Interviewer: The target is a DUF721 domain-containing protein from Burkholderiales, possibly just one domain of it: MGSPSPYAVPIDAALGSSEPLGRLAARLRESQARLDTVRPSLAPPLRELVRAGPLDDDGWALLVPHPAAAAKLRQQLPALVEALEAAGWPQRALRVRIVAGG

The starting binder is a nanobody of 120 residues: QVQLQESGGGLVQAGGSLRLSCAASGRTSGINIMAWFRQTPGKEREFVAAIVIATGATLYADSVKGRLTISRGNAKNTVSLQMNVLKPDDTAVYYCAAVIVGRRGSDIYWGQGTQVTVSS

Backbone model:
């Protein structure tokens, strides 16, 4: 028995693929991968402001820190959809969500 | 290396409430999700609740929905589990967990656990 290890355990080894937490982590990893795919298509000011948000069957959220960034990001959504399609990602409606920074 | 420390456990009567807390220390940058699990002797750890740190989005096991609430704490890298209307079946060791989501896979870190005992 002994004390819990301070070292990470791979989530696949600790939990099955159907475990709710493992599924949440997988969706967040996919959200991050989708952001990596579209980041080159973002205008330079946005590349460091946009963060990956929730991904579910209804859509994919992109997070920004303030309304000005949200407005700029919304203007680029068609280009992001094209980039995702070109990379072979399954279609999800893109949503923009403002989340205060910090 | 991430260290997790749970607190707030104890003995409570059925119908009562407890608030558990978990603080992460060490290399905490990159923690994406914090979660609670629980375990009774002879059984596997059971998922209870999780929260996505960046957004506050939550996920609950069906068995606890509506009674237990996970939230981000006041201190950085802290989460809490508010436990209401406790039942004897909620008696368990409650473990905090932190998940770091990487490009090639995700890793989970575990705390040492805190005992919650609900008496009739």
């Amino acid at each position: 028995m002994g004390s819990p290890s301070p070292y990470a355990v791979p989530i696949d080894a600790a939990l099955g693929s159907s475990e709710p937490l493992g599924r949440l982590a997988a969706r967040l990893r996919e959200s991050q991968a989708r952001l990596d795919t579209v980041r080159p298509s973002l205008a330079p000011p946005l590349r460091e402001l946009v963060r990956a948000g929730p991904l579910d069957d209804d859509g994919w959220a992109l997070l920004v820190p303030h309304p000005a960034a949200a407005a700029k990001l919304r203007q680029q959504l068609p280009a992001l959809v094209e980039a995702l399609e070109a990379a072979g990602w399954p279609q999800r409606a893109l949503r923009v969500r403002i989340v205060a920074g910090g | 290396q991430v260290q997790l420390q749970e607190s707030g456990g104890g003995l409570v009567q059925a119908g009562g409430s407890l608030r558990l807390s978990c603080a992460a220390s060490g290399r905490t940058s990159g923690i994406n999700i914090m979660a609670w699990f629980r375990q009774t002797p002879g059984k596997e750890r059971e998922f209870v609740a999780a929260i996505v740190i960046a957004t506050g989005a939550t996920l609950y096991a069906d068995s606890v929905k509506g009674r237990l609430t996970i939230s981000r704490g006041n201190a950085k890298n802290t989460v809490s589990l508010q436990m209401n209307v406790l039942k004897p079946d909620d008696t368990a060791v409650y473990y905090c967990a932190a998940v770091i989501v990487g490009r090639r896979g995700s890793d989970i870190y575990w705390g040492q656990g805190t005992q919650v005992t609900v008496s009739s």

How does it sit on the target?

Designer: Every structure and binding outcome here is a prediction, with no measurement behind it. Numbering runs sequentially along each chain, not by an antibody scheme.

The nanobody covers a hydrophobic helical face. Its CDR1 residue I33 rests against target L21, L24, A25 and L28, with framework F37 and F47 also meeting L21. In CDR2, T55 reaches target L63. CDR3 follows the target's N-terminal stretch, making backbone hydrogen bonds to V9 and I11.

Interviewer: What does N32Y do in CDR1?

Designer: Predicted binding is far weaker. The asparagine lies against target L28, while the tyrosine variant cannot be placed reliably. The ring may be too bulky there.

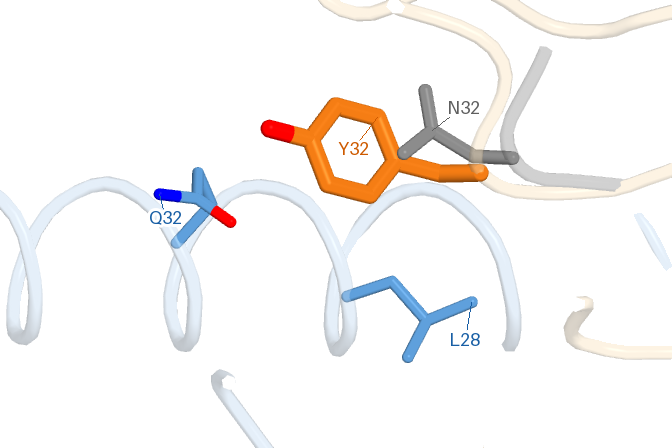
Binder swap N32Y, with the old side chain gray, the new one orange, and target L28 and Q32 blue. In every panel, a dashed line is a polar contact in that particular model; the text counts only contacts that most of the models share.

Interviewer: And R103K, in CDR3?

Designer: Predicted binding is about the same. Lysine keeps the positive charge and the salt bridge to target D36. Binder V52 gains contact with target L28, but the starting design remains the baseline, the best so far on which each variant is built.

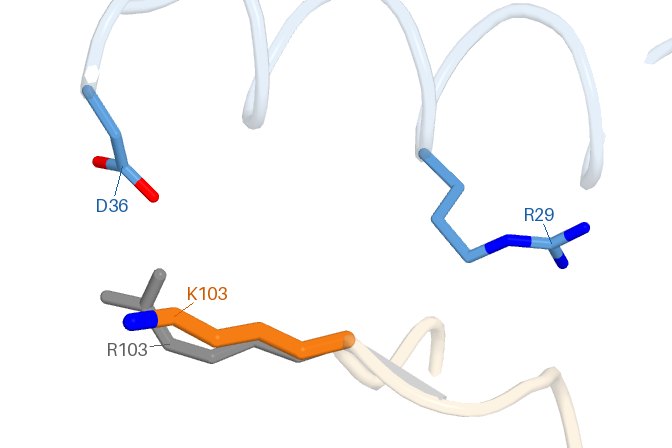
Binder swap R103K with target R29 and D36.

Interviewer: What about A35M in CDR1?

Designer: It is predicted to impair binding severely. The small alanine sits against target L21, and with methionine no dependable arrangement emerges. A longer side chain probably crowds the helix.

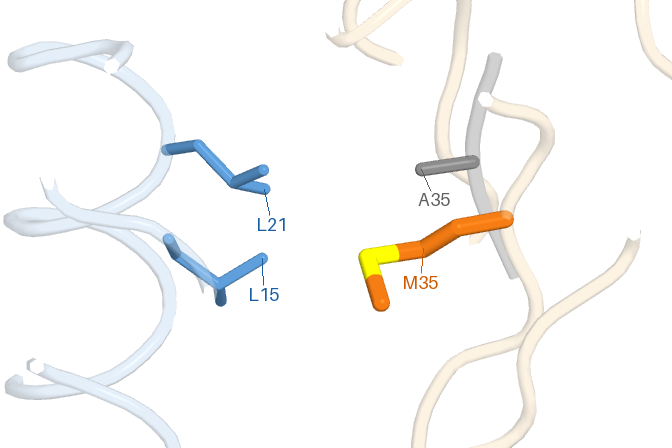
Binder swap A35M with target L15 and L21.

Interviewer: How does G105L in CDR3 fare?

Designer: Predicted binding hardly changes. Leucine, like glycine, only grazes target R29, so its added hydrophobic surface seems to go unused. The swap is not kept.

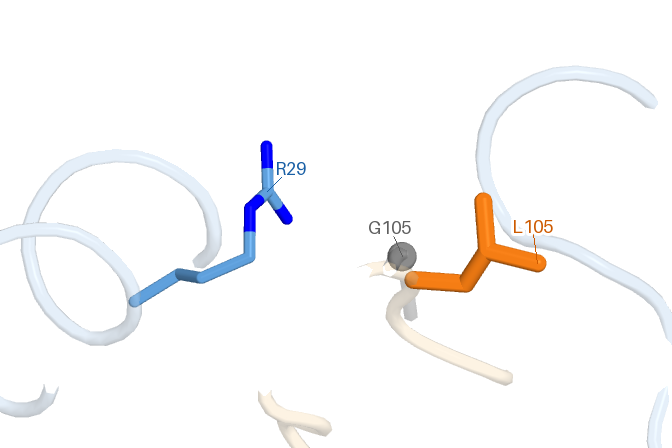
Binder swap G105L with target R29.

Interviewer: Suppose CDR3 takes V99Q and Y109L together?

Designer: That is a much poorer predicted binder, with no trustworthy placement. In the baseline, binder V99 meets target I11 and L21, and binder Y109 lies along target P6, Y7 and A8. A polar amide among hydrophobic residues could be costly, as could losing the ring, but the effects cannot be separated.

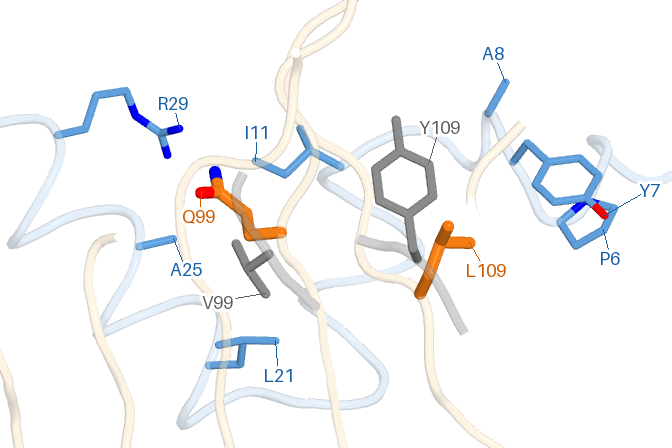
Binder swaps V99Q and Y109L with target P6, Y7, A8, I11, L21, A25 and R29.

Interviewer: What comes of N32K with G105T?

Designer: Predicted binding stays level, and neither is kept. Lysine only brushes target L28, where asparagine sits closer, and threonine remains at the fringe of target R29. Binder V101 also loses target A25. Close contact from position 32 appears dispensable.

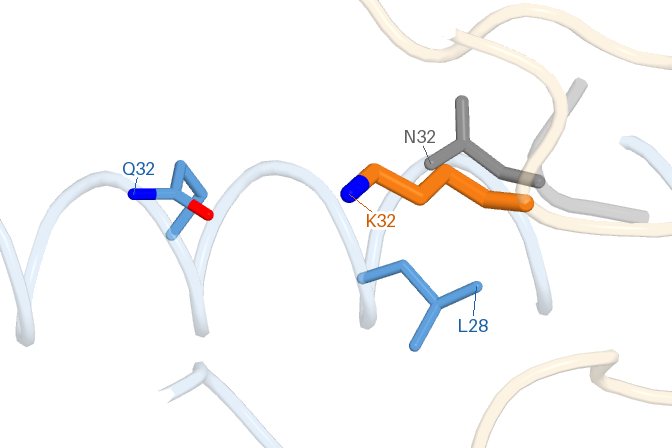
Binder swap N32K with target L28 and Q32.

Interviewer: Over in CDR2, what does A54K do?

Designer: It makes little difference to predicted binding, so the baseline stands. Alanine scarcely reaches target V99. Lysine puts a positive charge near target R51, and binder T55 loses target L63. Both look unfavorable, so the contacts do not explain the tolerance.

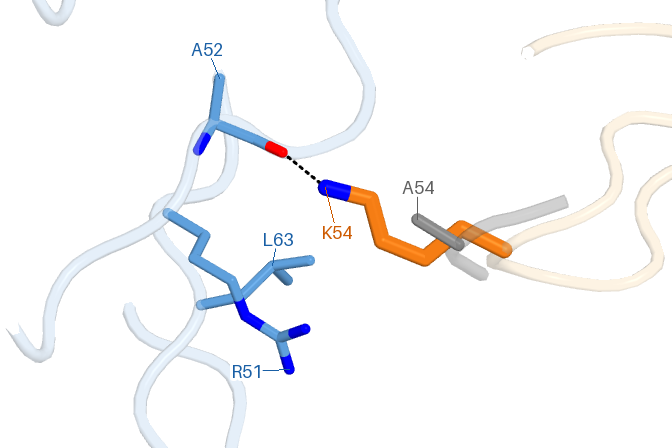
Binder swap A54K with target R51, A52 and L63.

Interviewer: And the neighboring CDR1 swaps N32Q and I33T?

Designer: Predicted binding is much weaker, and the nanobody's position becomes uncertain. Threonine is smaller and more polar than isoleucine, so it may cover target L21, L24, A25 and L28 poorly. The glutamine could contribute too, since it replaces another residue touching L28.

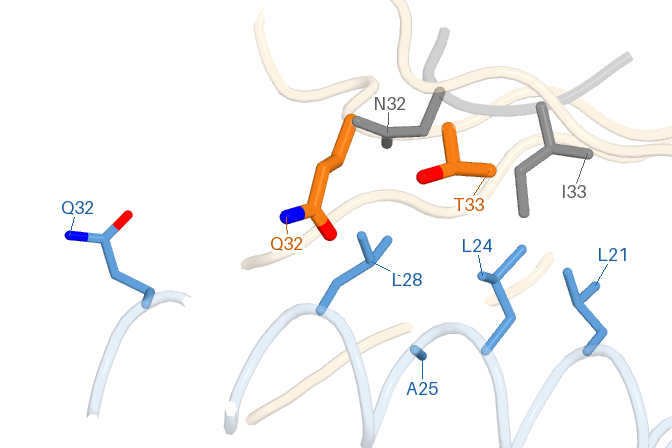
Binder swaps I33T and N32Q with target L21, L24, A25, L28 and Q32.

Interviewer: What happens with I108M in CDR3?

Designer: It is a comparable predicted binder and is not kept. Isoleucine touches target V9 and shares a backbone hydrogen bond with it, whereas methionine meets target A14 and L15. Binder V52 gains target L28, but binder A35 and V99 lose L21, and F47 loses P20. The gains and losses may cancel.

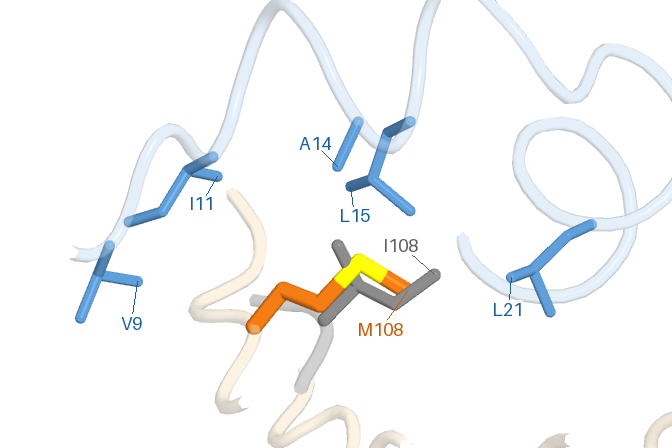
Binder swap I108M with target V9, I11, A14, L15 and L21.

Interviewer: How about R103K together with I108L?

Designer: Predicted binding is stronger, and this becomes the baseline. Leucine keeps the backbone hydrogen bond to target V9 while its side chain settles against target I11 and L15. K103 now only skims target R29 and D36, binder S106 loses its hydrogen bond to R29, and V101 leaves target A25. Since R103K alone changes little, the leucine appears to make the difference, at least alongside K103. Its shape may reach the hydrophobic patch without disturbing the backbone pairing.

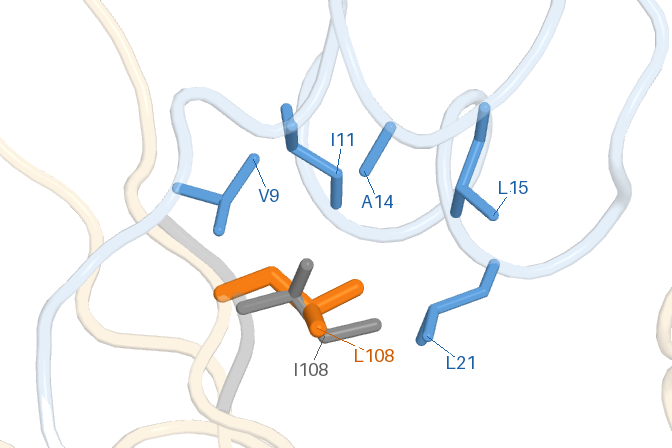
Binder swap I108L with target V9, I11, A14, L15 and L21.

Interviewer: From there, what do I33E and L108I do?

Designer: They are predicted to impair binding greatly, leaving no credible docked arrangement. L108I undoes the leucine that reaches target I11 and L15, but that alone just restores the earlier R103K variant, which matches the start. The collapse therefore points to glutamate, whose charge would face the target's helical leucines.

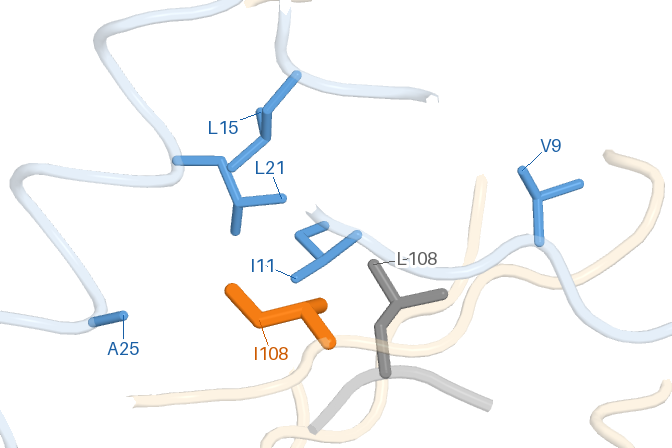
Binder swap L108I with target V9, I11, L15, L21 and A25.

Interviewer: What about S106Y in CDR3?

Designer: It gives a poorer predicted binder. Serine touches target I11 and makes a backbone hydrogen bond with it. Tyrosine instead contacts target L15, A25 and R29 and hydrogen bonds to the backbone of A26. The nanobody shifts, separating its A35 from target L21, F37 from L15, and V99 from I11. Accommodating the ring apparently costs more than it brings.

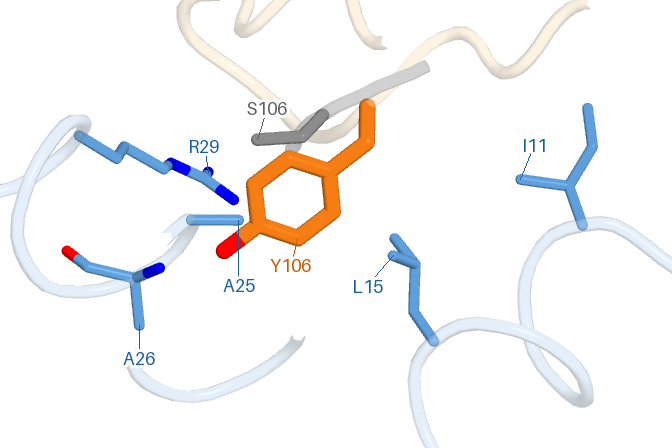
Binder swap S106Y with target I11, L15, A25, A26 and R29.

Interviewer: And A54L paired with S106N?

Designer: Predicted binding is essentially unchanged, so the baseline stays. Leucine lies against target R51 and L63, where alanine offers little. Asparagine gives up target I11 for contact with L15 and a hydrogen bond to R29. As the nanobody moves, its F47 trades target P20 for S18 and T55 gains target R97, while A35 and F37 lose target L21 and L15 respectively. It looks like an even exchange.

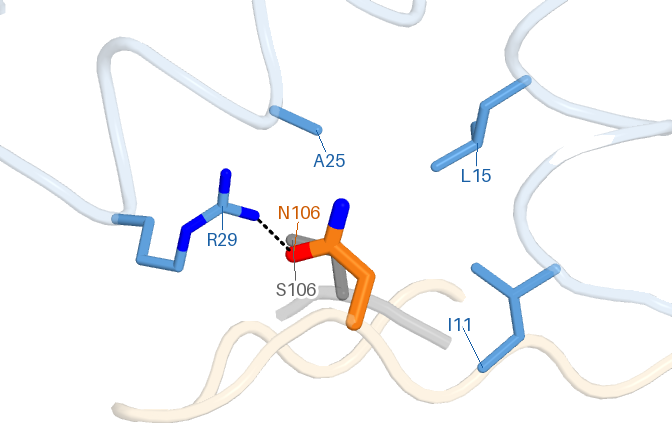
Binder swap S106N with target I11, L15, A25 and R29.

Interviewer: What does I33W do by itself?

Designer: Predicted binding is far weaker, with no reliable fit. Tryptophan is hydrophobic, but probably too large for the space isoleucine fills among target L21, L24, A25 and L28.

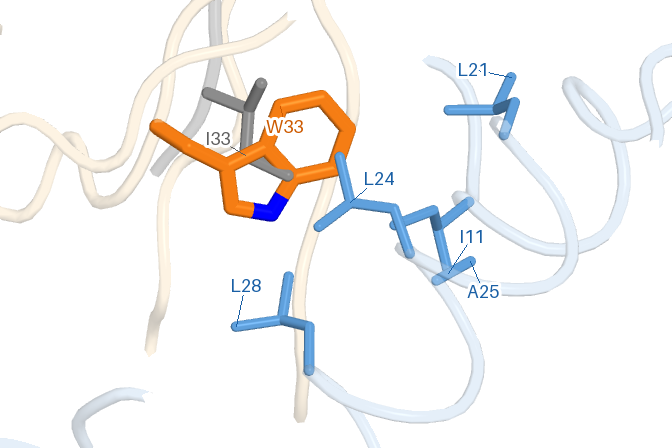
Binder swap I33W with target I11, L21, L24, A25 and L28.

Interviewer: And I33G with A54Q?

Designer: This too is a much poorer predicted binder, and its placement is unresolved. Glycine removes the side chain covering the target helix, while glutamine replaces an alanine at the edge of target R51 and V99. The other variants at 33 make glycine the likelier cause, though this pair does not isolate it.

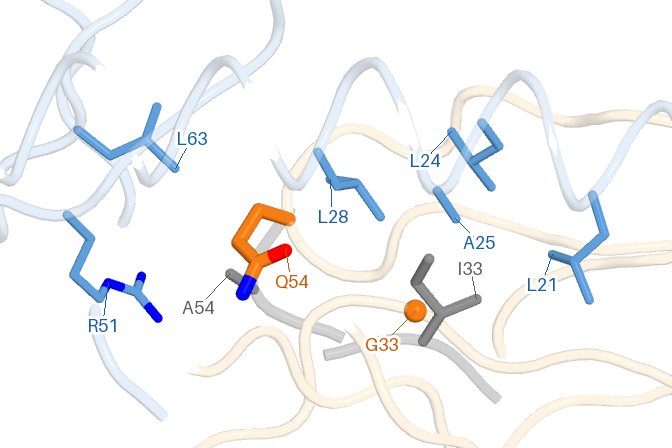
Binder swaps I33G and A54Q with target L21, L24, A25, L28, R51 and L63.

Interviewer: How does T55F in CDR2 fare?

Designer: It is predicted to improve binding and joins the baseline. Threonine meets only target L63. Phenylalanine keeps that contact, adds target L28, G53 and P54, and makes a backbone hydrogen bond to target R97. Binder V101 also regains target A25. The ring plausibly fills a nonpolar space between the target's helix and strands.

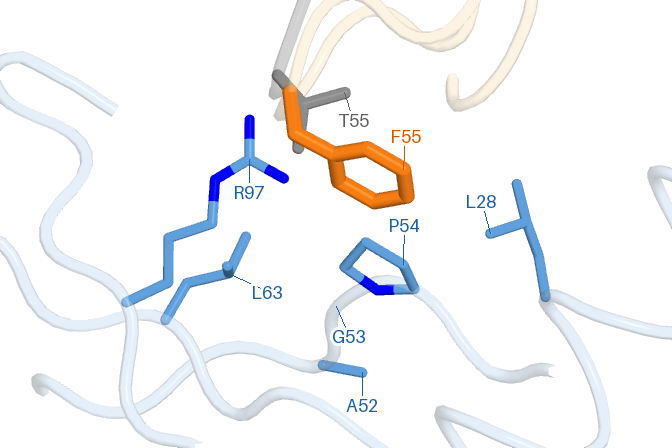
Binder swap T55F with target L28, A52, G53, P54, L63 and R97.

Interviewer: What about L59D in CDR2 with G105Q in CDR3?

Designer: Predicted binding holds steady, and neither is carried forward. Aspartate largely gives up leucine's contact with target P20, while glutamine finds target P10 and binder G102 gains a backbone hydrogen bond to target R29. Either the changes offset each other or these positions matter little.

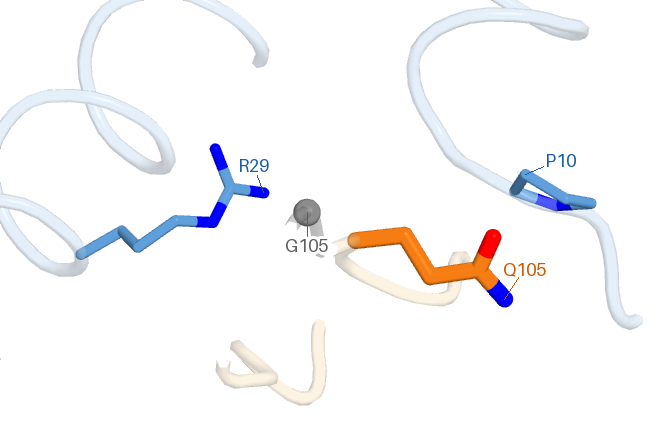
Binder swap G105Q with target P10 and R29.

Interviewer: And A54L with the CDR3 swap G102L?

Designer: Predicted binding is stronger, and both are kept. L54 rests against target R51 and L63, which alanine only brushes. Binder position 102 goes from grazing target R29 to hydrogen bonding with it through the backbone, and binder G105 bonds to R29 likewise. The nanobody shifts: its F37 trades target L15 for S18, L59 gains target L24, and its A35 and V99 lose target L21 and I11 respectively. Neither swap appears alone, so the credit belongs to the pair.

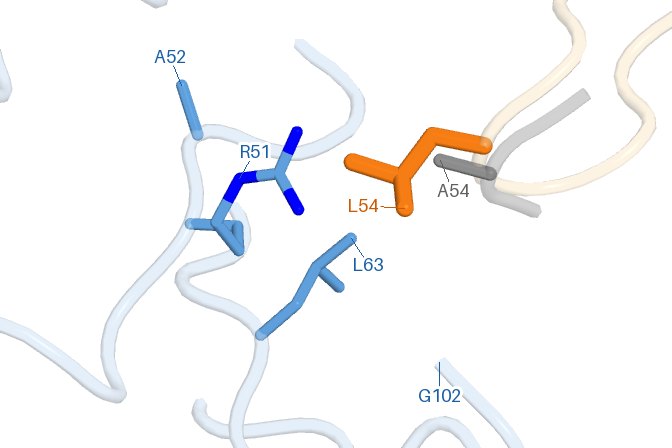
Binder swap A54L with target R51, A52, L63 and G102.

Interviewer: Which design comes out best overall?

Designer: The one carrying A54L, T55F, G102L, R103K and I108L. It is a far better predicted binder than the start, with a confidently modelled interface. Its sequence is: QVQLQESGGGLVQAGGSLRLSCAASGRTSGINIMAWFRQTPGKEREFVAAIVILFGATLYADSVKGRLTISRGNAKNTVSLQMNVLKPDDTAVYYCAAVIVLKRGSDLYWGQGTQVTVSS

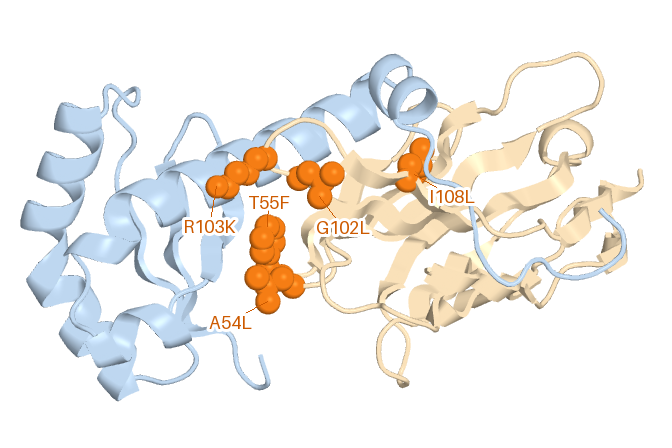
The whole final complex, with the target pale blue, the binder pale orange, and side chains that differ from the start as orange spheres.

Interviewer: So what does this target want from a binder?

Designer: The predictions favor hydrophobic side chains of well-matched size. Binder I33 covers target L21, L24, A25 and L28, supported on that helix by F37, F47 and V52. An aromatic ring at binder position 55 links target L28 to the strand residues G53, P54 and L63, and leucine at 108 reaches target L15. Leucines at 54 and 102 are favored as a pair, with the first lying on target R51 and L63. In the final model, binder L102, G105 and S106 all hydrogen bond to target R29, while the original salt bridge to target D36 appears unnecessary.

The predictions disfavor replacing binder I33: every variant that makes it smaller, larger or charged fares far worse, though only tryptophan appears as a lone swap. They also argue against tyrosine at 32 or 106, methionine at 35, and V99Q combined with Y109L. Binder position 105 tolerates several side chains without evident gain. Added bulk seems to help where it fills open nonpolar space, especially beside the target's strands, and to hurt where it crowds the fit along the helix.